# Mutating a minibinder against a bacterial phosphatase domain

The binder covered a mixed surface of helix, strand and loop, where exposed hydrophobic side chains lay among acidic and basic ones. That surface belonged to a phosphotyrosine protein phosphatase I domain-containing protein from Actinomycetota.

Target sequence: MTEPREIVVVCYGNICRSPMGEVLLQRALDERLGEGAILVTSAGIGADDGRPPSQGTIKAMAARGIDLRFTRSTYLTAAHAARAWRLYCMEQYQMDRVRALLDEHPERVMLLDGEEVPDPIGSGQQIYDEVALQIERLLPAVVDDIARAISAEEAPV

Starting minibinder, 67 residues: RRIRRLRDPAARRRLVRALERLIEAARRAGFSEANVRYVIRLYRSVKYEGEISDADLEILEEIRAAV

Backbone model:
Amino acid sequence: MTEPREIVVVCYGNICRSPMGEVLLQRALDERLGEGAILVTSAGIGADDGRPPSQGTIKAMAARGIDLRFTRSTYLTAAHAARAWRLYCMEQYQMDRVRALLDEHPERVMLLDGEEVPDPIGSGQQIYDEVALQIERLLPAVVDDIARAISAEEAPV
Amino acid sequence: RRIRRLRDPAARRRLVRALERLIEAARRAGFSEANVRYVIRLYRSVKYEGEISDADLEILEEIRAAV
């Protein structure tokens, strides 16, 4: 059984930003490349395992028809990071820390279209909604870049 | 982090197969793909690392009861 390329979306706690990034990127990639062509997961560089997403994230994703009832936070292990075809971090310091975990190909650790996404933790719902909108705005360029990279890997020379 | 390491290869294989079946059952039960992917993430952690946290085991029991 051939397993799909895995993309890991990374933030600090894996309860606010990276759960949004995961589900929104997964949906965009399914639309562009077909259902299940890429597996998108998320994790946090300082996460506790098994925490539900923040209420702000749950509400923002529910407004988009995405149910996160059983989704839980995951600590980003070096092994998980090493399995990833690409990792997308929310902030530069997170990218630097993830790159330090990897023995090979640190260039696969990126920001979403080169832009930081600020942490909404401790803020009202409006800030969570703004984070979701920011991620959605960044995703077309991210998806295009992913599609081009895959085409380049699979093209005859 | 409270991690259970699956040192017995047979126990590891059994859990991998159980997680494969749970993924299929969750899809048939109409779980969102986001929730199914959480189970997929656990499956990959067991399959590739032989590890699963105690917190994840508690959630797996909730998922099994819901399918």

Nothing here was measured: the structures were modelled, and each mutation's effect came from comparing predicted interfaces. Each mutant was built on the best design so far, the current lead, and judged against it.

## 1. N35Y and K47Y

With N35Y and K47Y, both in the binder's second helix, computed binding fell sharply. N35 had hydrogen-bonded to target D67 and the backbone of F70 and T71, while K47 had paired with target E3. Tyrosine could plausibly replace neither the compact amide nor the charge, but the mutant had no reliable pose to examine. The starting design remained the current lead.

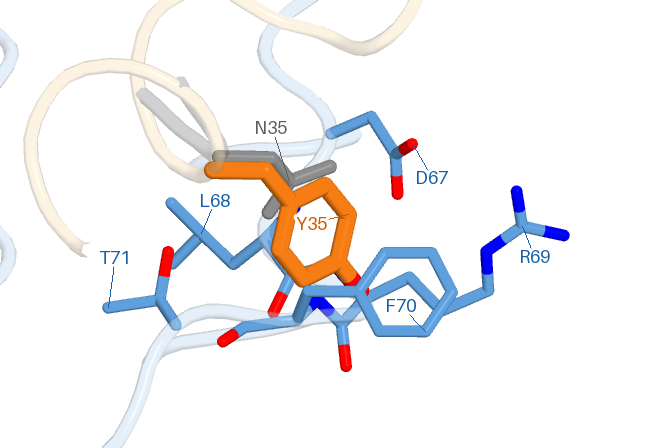
N35Y overlaid on the earlier pose near target D67, F70 and T71, with the old side chain gray, the new one orange and target residues blue. Each close-up shows one of several predicted models, with close polar atoms joined by dashes; a bond that most other predictions lack is treated as absent in the text.

## 2. I59T

I59T, in the third helix, came out ahead in the prediction and became the current lead. Threonine packed on target R72 as isoleucine had, and binder S32 gained packing against target D67. A smaller, polar side chain may have suited the charged arginine better.

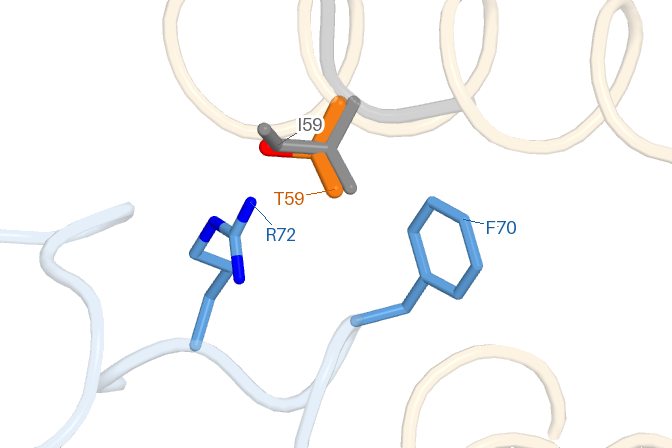
I59T with target F70 and R72.

## 3. Y38F and R41Y

Combining Y38F and R41Y in the second helix sent computed binding far down, and both were dropped. Y38 had rested on target T71 and R72, and R41 had hydrogen-bonded to T74 and the R72 backbone. Losing a hydroxyl or trading a flexible cation for a ring might have been responsible, but no dependable pose emerged.

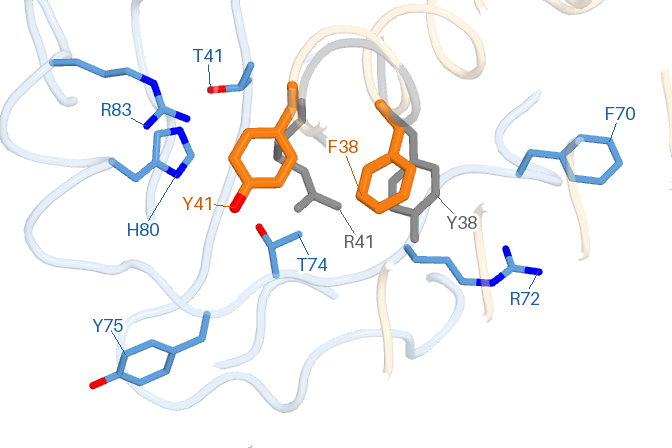
R41Y and Y38F near target T41, R72, T74 and H80.

## 4. R4H and L6Y

Computed binding went up with R4H and L6Y, and both entered the current lead. Neither position, in the first strand and the following loop, touched the target steadily before or after. Binder E49 even lost a hydrogen bond to the target's H80 backbone, so the contacts did not explain the gain.

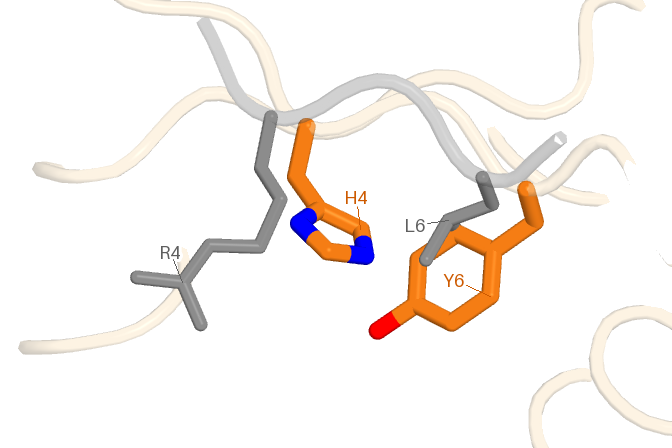
R4H and L6Y, with no target residue close enough to draw.

## 5. R44Y and I63F

The mutant carrying R44Y and I63F finished far behind in the prediction and was discarded. In the second helix, Y44 packed on target E3 and L39 but lacked arginine's salt bridges to E3 and E6. In the third, F63 still met target F70. Binder Y43 reached target M1, while S32, N35 and Y38 lost contacts with target D67 or T71. Either ring may have shifted the binder.

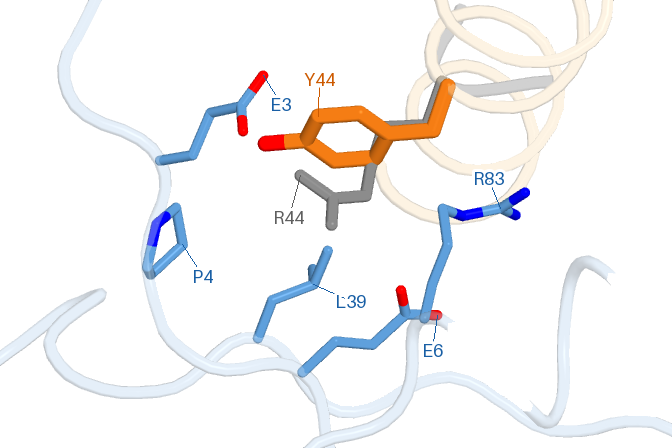
R44Y with target E3, E6, L39 and R83.

## 6. A18S

A18S left computed binding about level and was not kept. This first-helix position made no lasting target contact as either residue, so the added hydroxyl had no evident partner there.

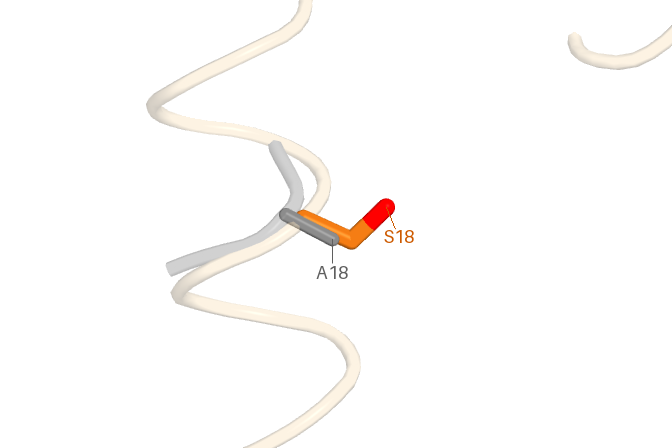
A18S, with no target residue near enough to show.

## 7. K47R and A55N

Together, K47R and A55N lowered computed binding steeply, leaving the current lead unchanged. R47 preserved the salt bridge to target E3. In the third helix, N55 kept alanine's packing on target D49 and added a hydrogen bond to its backbone. The contacts offered no explanation for the fall.

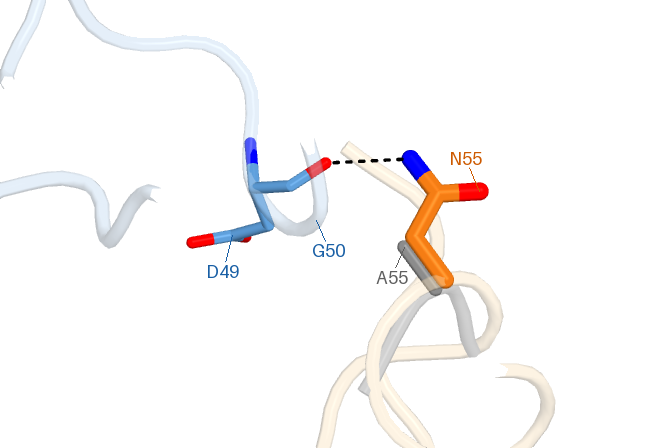
A55N beside target D49 and G50.

## 8. R1K and F31Q

R1K with F31Q came out far behind in the prediction, and neither was retained. At the binder's N-terminus, R1 had paired with target D49 and packed on Y75, whereas lysine held no stable contact. In the loop before the second helix, F31 had packed on target F70, which glutamine only grazed. Binder N35 also lost its hydrogen bond to target D67, and Y38 its packing on T71, suggesting a loosened grip on that loop.

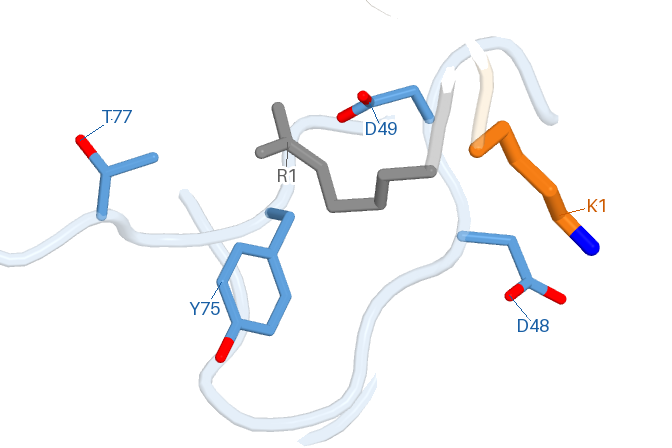
R1K near target D49 and Y75.

## 9. D56Q

D56Q raised computed binding and gave a new current lead. The third-helix aspartate had sat close to target D49, and neutral glutamine packed against that residue instead, probably relieving charge repulsion. Around target D49, binder S53 exchanged packing for a hydrogen bond and R1 added packing. Binder E49 also packed on target R83.

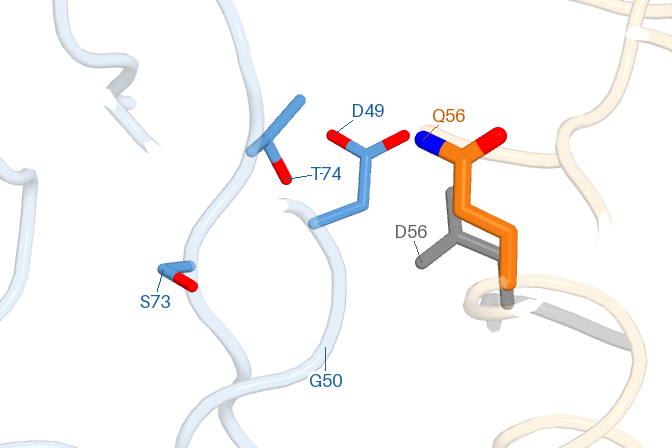
D56Q with target D49, G50 and T74.

## 10. R41K and R44H

The prediction put R41K with R44H ahead, and the pair joined the current lead. K41 kept arginine's packing on target T41 and hydrogen bond to T74, left H80, and bonded to the S42 backbone. H44 replaced salt bridges to target E3 and E6 with a hydrogen bond to E3. Binder E49 gained a hydrogen bond to target T77, although its packing on R83 disappeared, as did that of binder I40 on target L39.

R44 had lain near target R83, so removing that like charge may have helped, though the two mutations were not separated. The mutant with Y44 had also removed it and fared badly, so this relief alone guaranteed nothing.

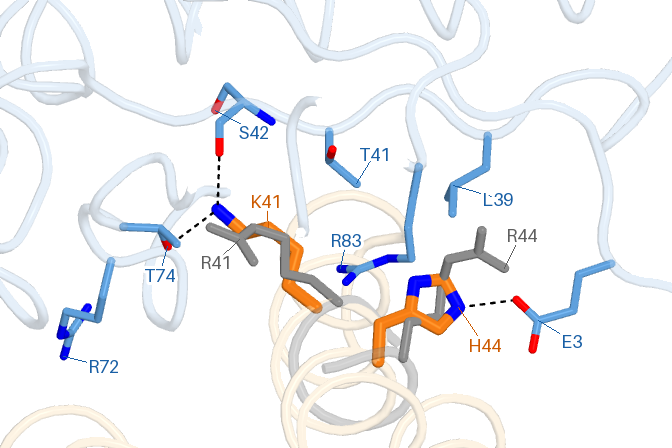
R41K and R44H near target E3, S42, T74 and R83.

## 11. E49Q

E49Q made no real difference to computed binding and was set aside. This second-helix residue still packed on target A79 but lost the R83 salt bridge and T77 hydrogen bond, while binder I40 returned to target L39. Either the polar contacts were worth little or the recovered packing offset them.

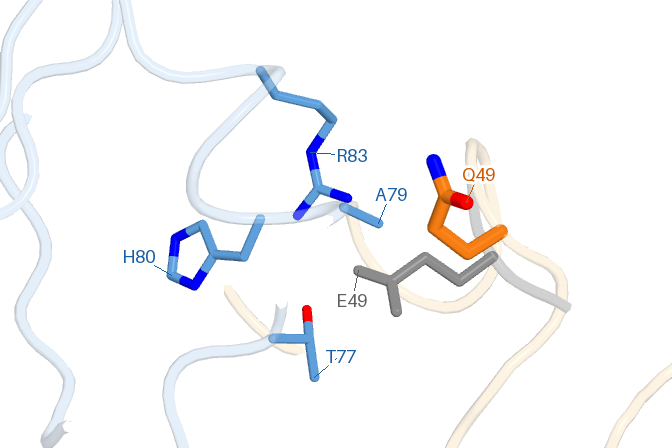
E49Q with target T77, A79 and R83.

## 12. Y38D and E49K

Computed binding dropped heavily with Y38D and E49K, which yielded no trustworthy pose and were rejected. Aspartate removed the ring that had lain on target T71 and R72, and lysine put a positive charge where glutamate had paired with target R83. Lost packing, repulsion or both could have been at fault.

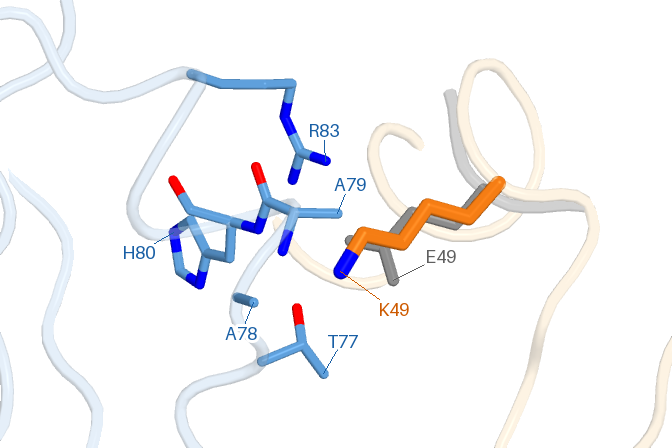
E49K overlaid on the earlier pose near target T77, A79 and R83.

## 13. F31G and Q56V

F31G and Q56V left the binder far behind in the prediction, so the current lead stood. Glycine removed the side chain that had packed on target F70, and valine put a branched hydrophobe where glutamine had met target D49. With the pose uncertain, neither could be singled out.

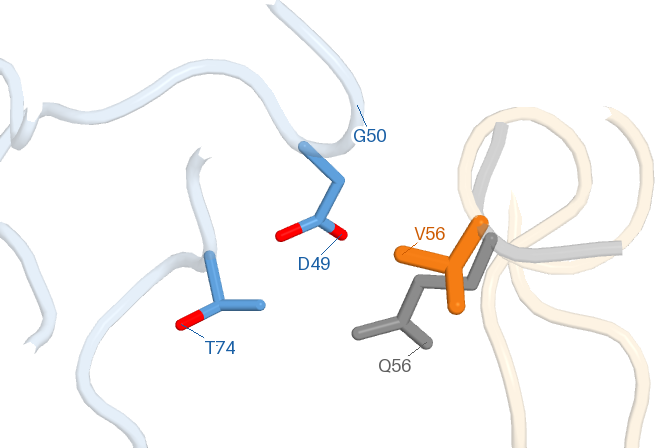
Q56V near target D49, G50 and T74.

## 14. F31I

After F31I, computed binding held steady, and the mutation was not adopted. Isoleucine still packed on target F70. Binder N35 gained a hydrogen bond to the target's D67 backbone, while S32 lost packing on that residue. Set beside the glutamine and glycine mutants, this suggested that hydrophobic bulk mattered more here than aromaticity.

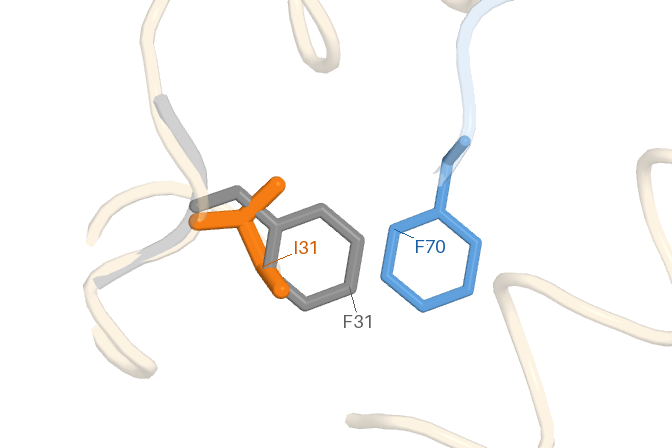
F31I against target F70.

## 15. R1Q

R1Q came out about even in the prediction, and arginine stayed. Glutamine gave up the salt bridge to target D49 and the packing on D49 and Y75, so these appeared dispensable. That made F31Q the likelier cause of the earlier fall with R1K.

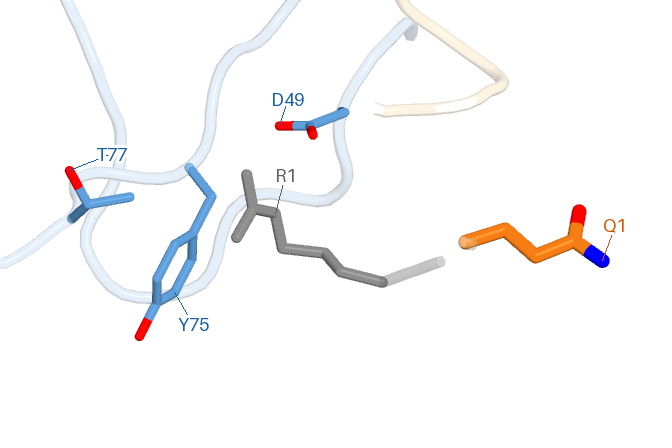
R1Q near target D49, Y75 and T77.

## 16. A34E

Computed binding went down with A34E, which was not carried forward. Early in the second helix, alanine had only brushed the target around E22, V23 and D67. Glutamate packed on target V23, I66 and L68, and binder S32 lost packing on D67. Placing a carboxylate among hydrophobic side chains, with acids nearby, probably cost more than the packing returned.

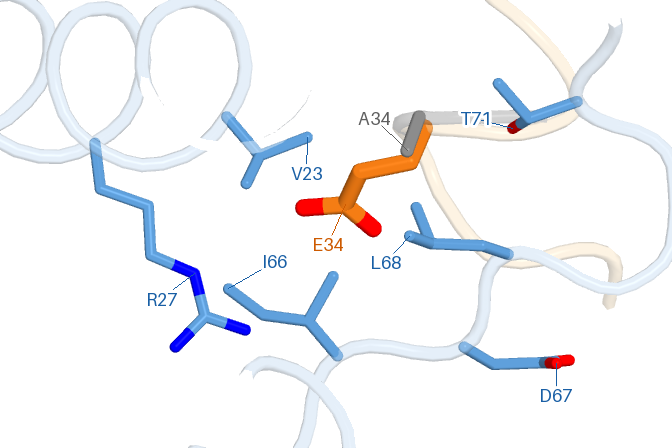
A34E with target V23, I66, D67 and L68.

## 17. R37M

R37M fell behind in the prediction and was dropped. From the second helix, arginine had formed a salt bridge with target E22, hydrogen-bonded to the V40 backbone and packed on Q26 and L39. Methionine kept only the L39 contact, and binder E33 now lay near target D30 and E35. The site apparently favored a charged hydrogen-bond donor over a merely long side chain.

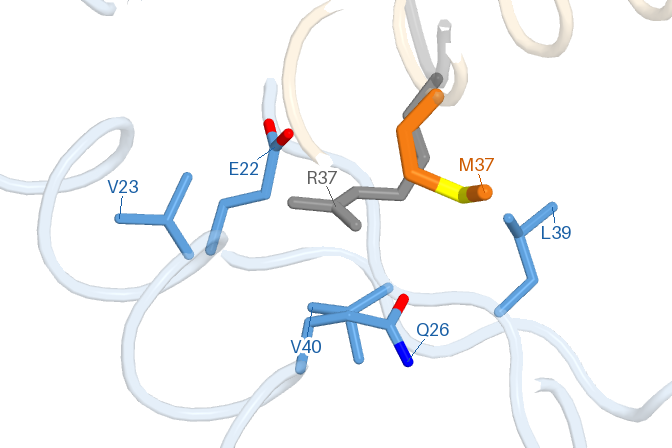
R37M with target E22, Q26, L39 and V40.

## What this target wants from a binder

The best design was mutant 10, which carried R4H, L6Y, R41K, R44H, D56Q and I59T and stood far ahead of the start in predicted binding.

Final sequence: RRIHRYRDPAARRRLVRALERLIEAARRAGFSEANVRYVIKLYHSVKYEGEISDAQLETLEEIRAAV

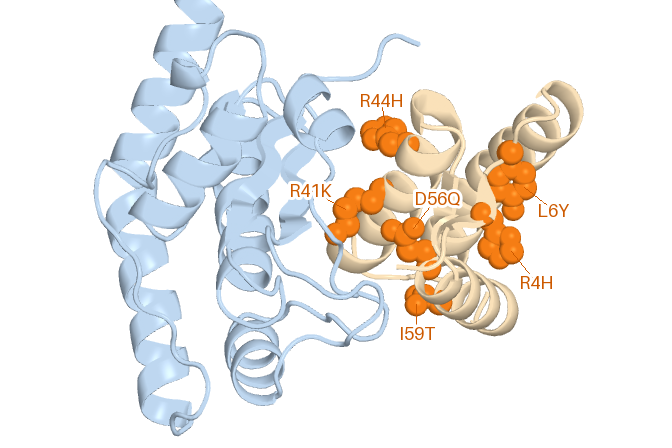
The final complex, with the target pale blue, the binder pale orange and side chains changed from the start as orange spheres.

The predictions favored an interface built on the binder's second helix. Single mutations supported arginine at 37 against target E22 and V40, and alanine over glutamate at 34. N35 and Y38 gripped the target's D67 to R72 loop, though they were changed only in pairs. Likewise, lysine at 41, facing target S42 and T74, and histidine at 44, facing E3, were favored only as a pair. K47 and Y48 also engaged target E3.

Around that helix, the predictions favored a sizeable hydrophobe at 31 against target F70, neutral glutamine at 56 beside D49, and small, polar threonine at 59 against R72. The salt bridges from binder R1 and E49 appeared optional.

They disfavored acids at 34 and 56 and loss of the charge at 37. Less certainly, because these mutations came in pairs, they argued against new aromatic rings at 35, 41, 44, 47 or 63, glycine or glutamine at 31, and lysine at 49 facing target R83.